Interviewer: The target is UDP-N-acetylglucosamine kinase from Bacillota, and the starting design is a 66-residue minibinder.

Target sequence: MKENLMIIVSGAPAAGKTTLSKDLAERFNLPVINKDEIKELLFDTIGVRDEEWGLKLGGASFDITYLFAEKLLQTGKPFIVEGNFDNRYSTKSFLDIRKRYPYKVIQLYCYCEAHILYERFIDRNNSGERHIGHIRPIESFEEYNKNINNREFKLSIENSITIDIDTTDFNTVDFEEIYKIVEKSLALY

Starting design: SDASREEIEASFEALLEEFKGHPKAEKKIRALRKNAAKAPSVDRPLFDMIMKQFRNGLRKQVAAEQ

The two are predicted to dock like this:
Amino acid sequence: MKENLMIIVSGAPAAGKTTLSKDLAERFNLPVINKDEIKELLFDTIGVRDEEWGLKLGGASFDITYLFAEKLLQTGKPFIVEGNFDNRYSTKSFLDIRKRYPYKVIQLYCYCEAHILYERFIDRNNSGERHIGHIRPIESFEEYNKNINNREFKLSIENSITIDIDTTDFNTVDFEEIYKIVEKSLALY
Amino acid sequence: SDASREEIEASFEALLEEFKGHPKAEKKIRALRKNAAKAPSVDRPLFDMIMKQFRNGLRKQVAAEQ
């Protein structure tokens, strides 16, 4: 029987998620739920404080993401959800939604070599363009890498298609293969 | 406690004065000031740490340009 399609774009901060999700959204005319955008709205509404506050607003932004994902599933139309989801928590949340609304998942998991990822993180912090609520002062690669390695950004969602996308060099990413996979899934329903 | 709006603005004015004549640095300072203005409040110790790290990055950038 017909099932909804959810495209999850996952990965660590600076791993290339937004570049990919914007490209797919434009190409396939798909809505995007962007978890960082929601968190930034919360910061803009109620302020930026210490790390504990940032963690609370992060949790809220994930819950709002899941709420809107469920709303879009009610329409039966495909959509993209982008975020730095954590497998320890987010997989359960996505599976809880499945109990109410059947859906098919394509996970596009973006990853990047650790030192290149760190350079991107530092460059973003020093650019002036990053939202002040997302700036986390980090003093070393060792500290950064430990924080990243304590998290699991790839989701273990049952009955899903997962594509690992190495964004270390964006010029080597096979976007045409990604487009074919997405297009095939969209055409089936 | 939160940094006051006056303290935030003074910090950015001090950076603009330190990097006067360095257009790339000035652009980054103005961008961060715009982003900081979006939030109604920013915790003072966090703001100070961000500004310290940002200032150090700008100093390295300017030194490399010379």

How does the design sit?

Designer: Its second and third helices lie against the target's stretch from Asn126 to Ile138, while the loop between them meets target residues Asp44 to Arg49. All structures and binding effects here are computed, with no experimental measurement behind them.

Interviewer: The first trial gives the binder phenylalanine in place of Asp2, glutamine in place of Asn35 and leucine in place of Phe47. Does that reduce its affinity?

Designer: No, predicted affinity stays about level, and the starting design remains. Phe2 trades a salt bridge with target Arg49 for packing. Gln35 rests against target Glu129 and Arg130, giving up asparagine's hydrogen bonds to that backbone. Position 47 only grazes the target either way.

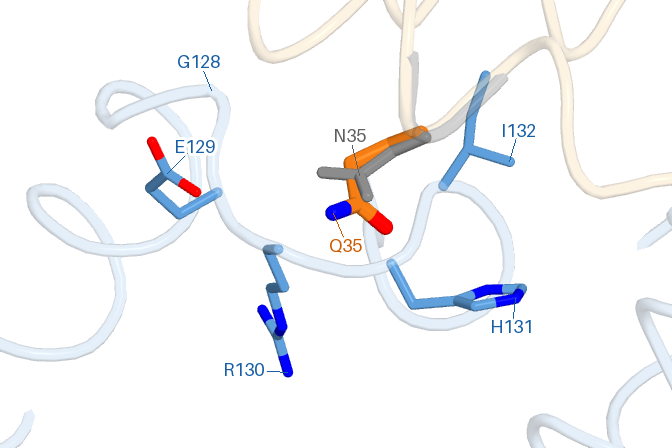
Glutamine in place of Asn35 beside target Gly128 to Ile132, with the old side chain gray, the new one orange and the target blue. Here and below, any dashes link polar atoms that lie close in one sampled model; the text counts only contacts that most of the models share.

Interviewer: How does asparagine in place of Asp48 fare?

Designer: About equally in the predictions, so it is not kept. Neither side chain on this part of the third helix makes steady contact with the target.

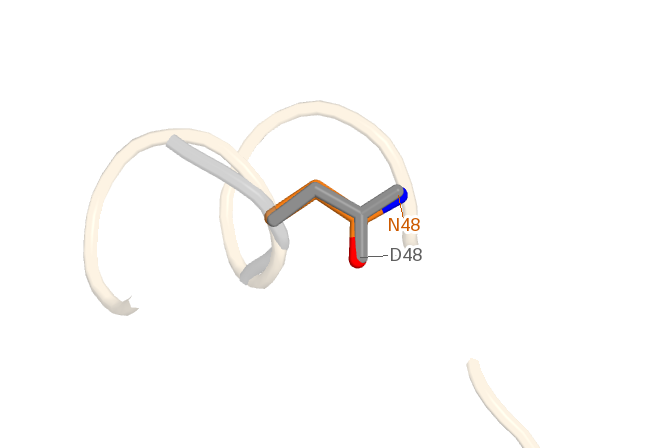
Asparagine in place of Asp48, with no target residue near enough to draw.

Interviewer: Does valine in place of Ala39 weaken or strengthen the grip?

Designer: It strengthens the predicted grip, giving the best design so far. Alanine in this loop hardly reaches the target, whereas valine packs against target Phe43, Val48 and Ile132. Its two extra methyl groups probably fill out that hydrophobic patch.

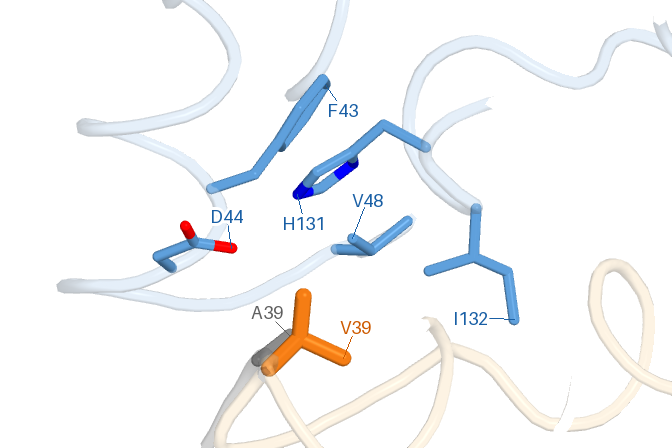
Valine in place of Ala39, near target Phe43, Val48 and Ile132.

Interviewer: Does glutamate in place of the binder's Asp43 reduce affinity?

Designer: No, it raises predicted affinity and is carried forward. The backbone hydrogen bond to target Val48 stays, and the longer side chain adds a salt bridge with target Arg49, plausibly outweighing the like charge of nearby Asp50. Contacts also shift along the binder's third helix, where Gln53 gains a hydrogen bond to the backbone of target Arg136.

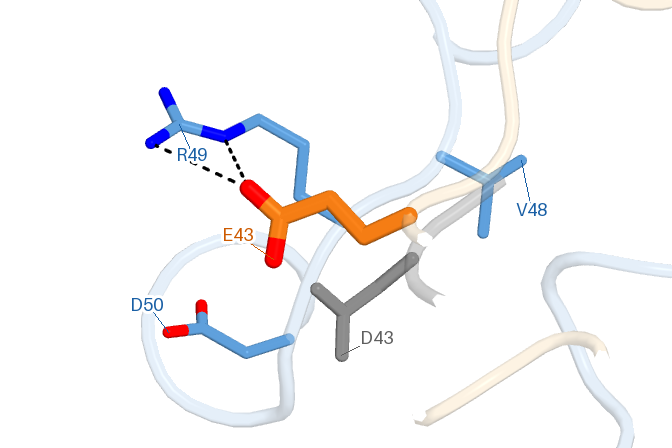
Glutamate in place of Asp43, near target Val48, Arg49 and Asp50.

Interviewer: How does tyrosine in place of Asn35 compare with the best design so far?

Designer: It is predicted to fare far worse and is dropped. Asparagine hydrogen-bonds to the backbone of target Gly128, Glu129 and Arg130. Tyrosine keeps only the Glu129 bond and lies along Glu129 to Ile132. The earlier glutamine variant loses all three bonds without an overall penalty, so the ring's bulk may be the greater problem.

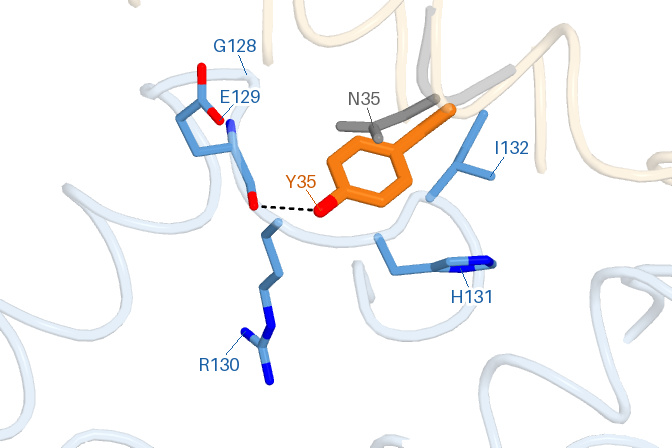
Tyrosine in place of Asn35, beside target Gly128 to Ile132.

Interviewer: Does alanine in place of Ser41 weaken or strengthen the grip?

Designer: It weakens the modelled grip, so serine stays. Both make the same backbone hydrogen bond to target Val48, leaving the result unexplained locally. Farther off, binder Gln53 loses its bond to target Arg136 and its packing on Ile138.

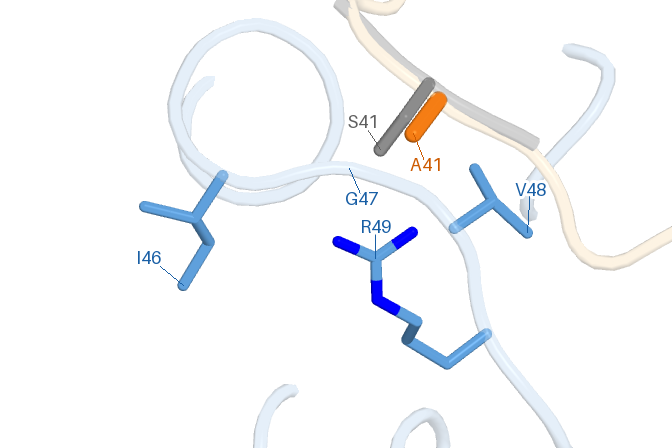
Alanine in place of Ser41, near target Ile46 to Arg49.

Interviewer: Take valine in place of Lys28, isoleucine in place of Met49 and serine in place of Phe54. Do they reduce affinity?

Designer: Yes, predicted affinity falls sharply, and none is kept. Val28 still touches target Ser127, but Ile49 holds only Pro137, where methionine also reaches Arg136. Ser54 loses phenylalanine's packing on target Gly128. Reduced packing is a plausible cause, though no single mutation can be blamed.

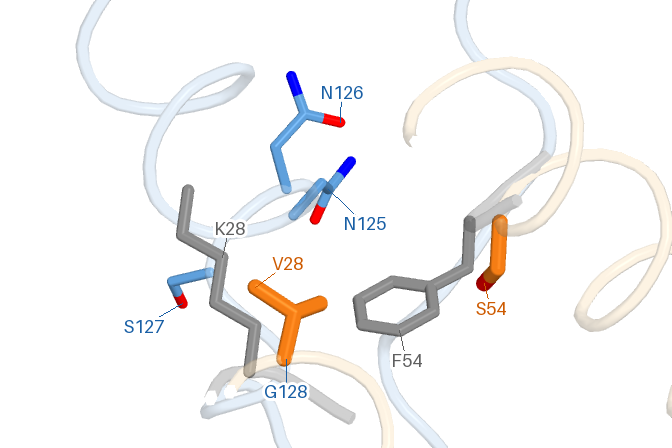
Valine in place of Lys28 and serine in place of Phe54, near target Asn125 to Gly128.

Interviewer: How does the binder fare with threonine in place of Ser41, arginine in place of Leu46 and alanine in place of Gly57?

Designer: Better, by prediction, and all three enter the best design so far. Thr41 keeps the backbone bond to target Val48. Where leucine only brushes the target, Arg46 forms a salt bridge with Glu51 and a hydrogen bond to the backbone of Ile135. Ala57 packs on target Asn126, which glycine scarcely meets, and alanine generally suits a helix better. The credit belongs to the group.

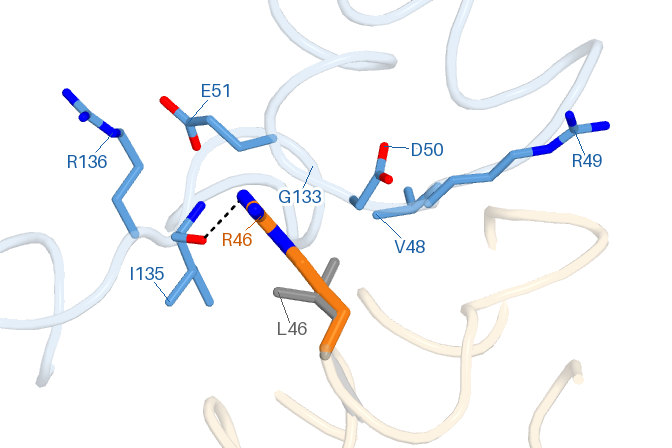
Arginine in place of Leu46, near target Glu51 and Ile135.

Interviewer: Do arginine in place of Lys28, threonine in place of Val39 and isoleucine in place of Glu43 weaken or strengthen the grip?

Designer: They weaken the predicted grip and are set aside. Arg28 still meets target Ser127. Thr39 brings a hydroxyl to the hydrophobic patch and loses target Phe43, while Ile43 keeps the backbone bond but offers target Arg49 no opposite charge. Either could contribute.

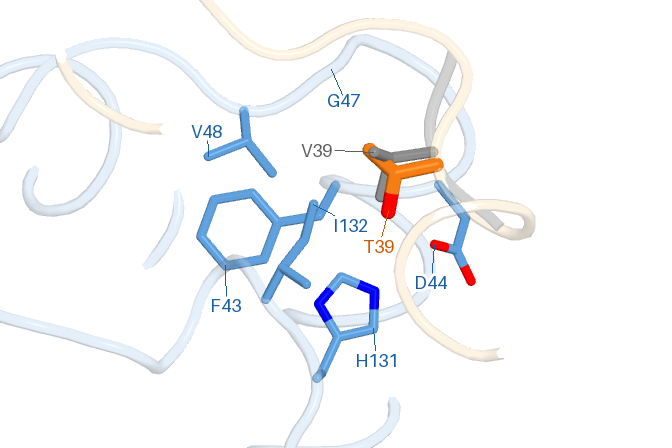
Threonine in place of Val39, near target Phe43, Gly47, Val48 and Ile132.

Interviewer: Does tryptophan in place of Gln53 reduce affinity?

Designer: Yes, in the predictions, so glutamine stays. Its amide hydrogen-bonds to the backbone of target Arg136 and Ile138. Tryptophan gives up both bonds to pack on Asn125, Asn126, Ile135 and Pro137, and binder Met49 and Ala57 lose contacts too. Broader packing apparently cannot make up for that.

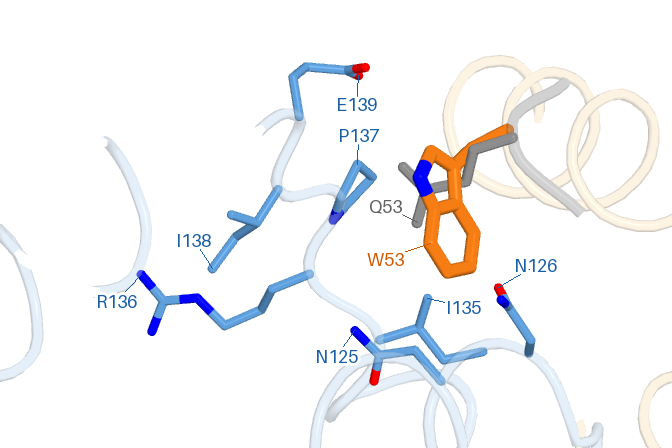
Tryptophan in place of Gln53, near target Asn125, Asn126 and Ile135 to Ile138.

Interviewer: How does a variant with glutamine in place of Asn35, methionine in place of Ala36 and tyrosine in place of Phe54 fare?

Designer: Worse, as computed, and it is dropped. Gln35 again forfeits the hydrogen bonds to the target backbone, while Tyr54 preserves the ring's packing. Met36 gains contact with target Ile132 as binder Ile50 loses it, perhaps through crowding. The individual effects cannot be separated.

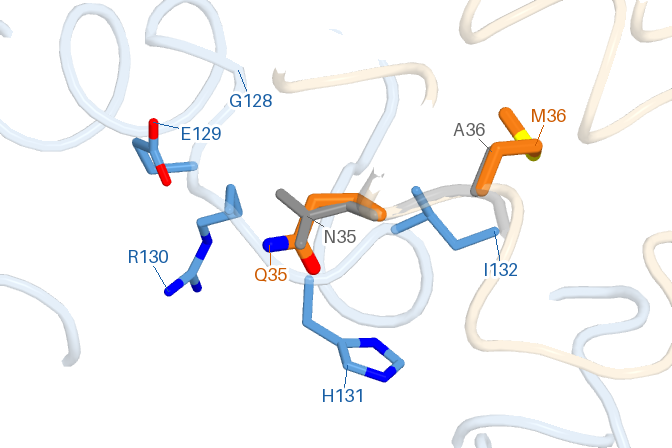
Glutamine in place of Asn35 and methionine in place of Ala36, beside target Gly128 to Ile132.

Interviewer: Do tyrosine in place of Leu32, lysine in place of Arg46 and serine in place of Phe54 weaken or strengthen the grip?

Designer: They are predicted to weaken it, so none stays. Tyr32 swaps a backbone bond with target Gly128 for bonds to Asn125 and Asn126. Lys46 still bonds to target Ile135 but misses the Glu51 salt bridge, and Ser54 again has no steady contact. Any of these could matter.

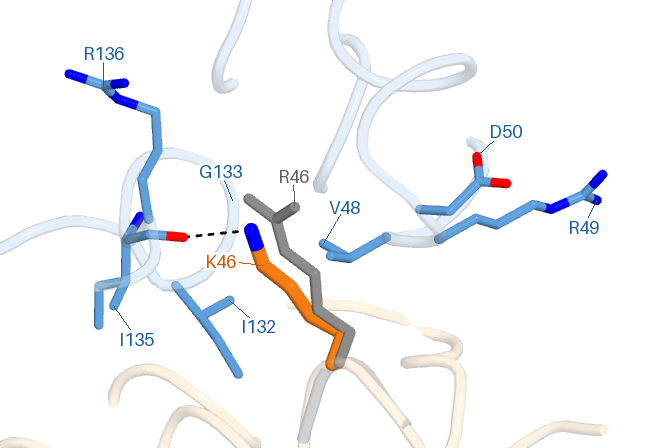
Lysine in place of Arg46, near target Val48 and Ile135.

Interviewer: Does lysine in place of Arg44 reduce affinity?

Designer: No, predicted affinity is much the same, and arginine remains. Neither has a lasting contact with the target from this third-helix position.

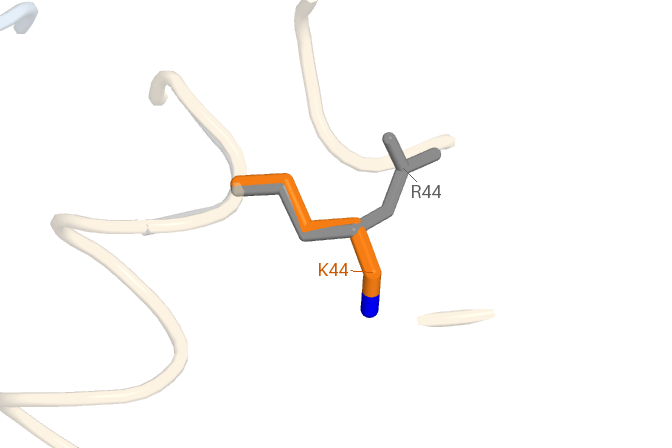
Lysine in place of Arg44, with no target residue within drawing range.

Interviewer: How does arginine in place of Phe54 fare against the best design so far?

Designer: Far worse in the predictions, so phenylalanine stays. Arginine adds hydrogen bonds to the backbone of target Asn125 and Asn126 but loses the packing on Gly128. As in both Ser54 variants, binder Asn35 also loses its bond to target Glu129. That suggests a flat ring helps seat this stretch of the target.

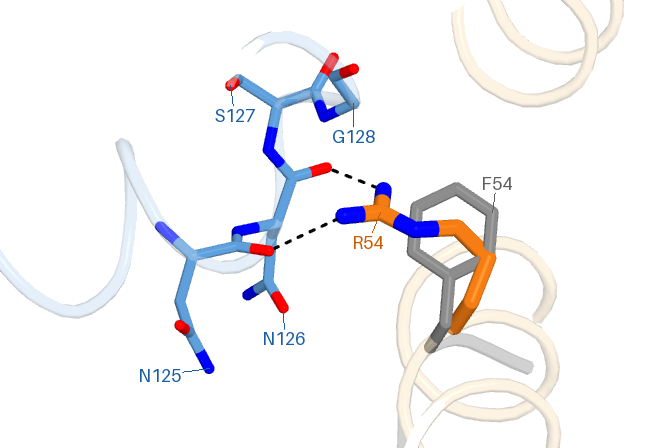
Arginine in place of Phe54, near target Asn125 to Gly128.

Interviewer: Does arginine in place of Lys34 weaken or strengthen the grip?

Designer: Neither, the modelled grip is essentially unchanged, and lysine stays. It has no steady contact from the second helix, and arginine only grazes target Glu129.

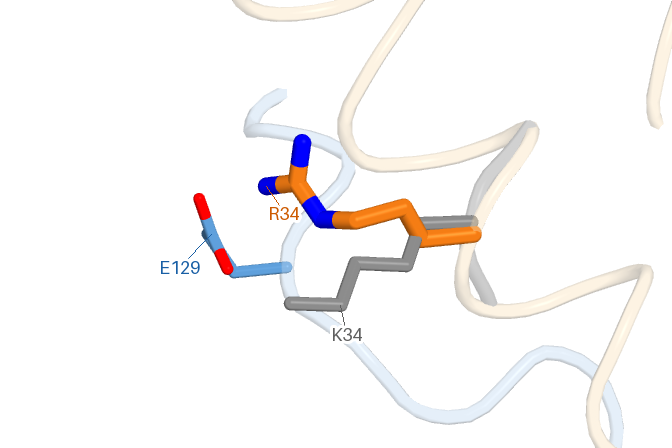
Arginine in place of Lys34, near target Glu129.

Interviewer: Does lysine in place of Pro40 reduce affinity?

Designer: No, predicted affinity holds about level, so proline remains. Proline packs along target Asp44 to Gly47, whereas lysine makes a backbone hydrogen bond with Asp44, which may offset the lost packing.

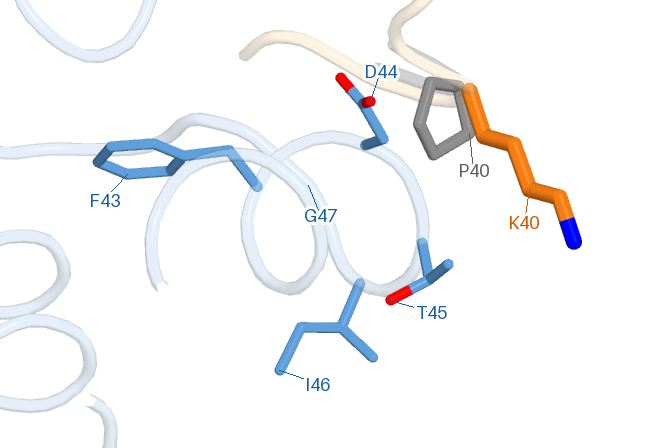
Lysine in place of Pro40, beside target Phe43 to Gly47.

Interviewer: Which design is best overall?

Designer: The one carrying Val39, Thr41, Glu43, Arg46 and Ala57. It is predicted to bind far better than the start, with a confidently modelled interface.

Final design: SDASREEIEASFEALLEEFKGHPKAEKKIRALRKNAAKVPTVERPRFDMIMKQFRNALRKQVAAEQ

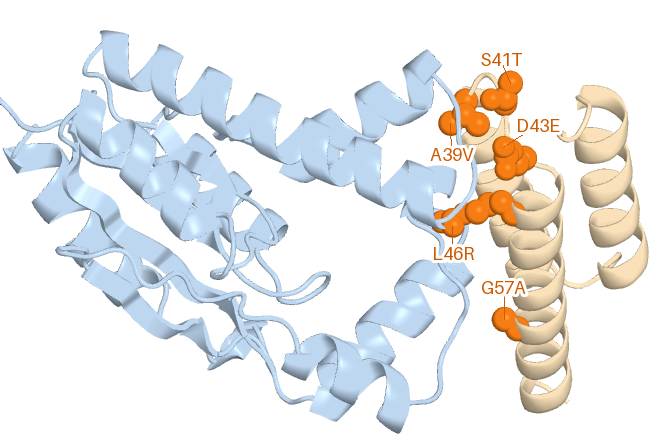
The final complex, with the target pale blue, the binder pale orange and side chains that differ from the start as orange spheres.

Interviewer: What does this target want from a binder?

Designer: The predictions favor a compact hydrophobic side chain at binder position 39, against target Phe43, Val48 and Ile132, and phenylalanine at 54, against Asn126 and Gly128. They favor amides that reach the target's backbone, Asn35 for Gly128 to Arg130 and Gln53 for Arg136 and Ile138. Glutamate suits position 43 beside target Arg49, although the final model shows packing there without the salt bridge. Arg46, paired with target Glu51, is favored together with Thr41 and Ala57, and the backbones of 41 and 43 bond to target Val48.

Changes at binder positions 34, 40, 44 and 48 make little predicted difference. The ones to avoid are large rings at 35 or 53, alanine at 41, and arginine, or probably serine, at 54.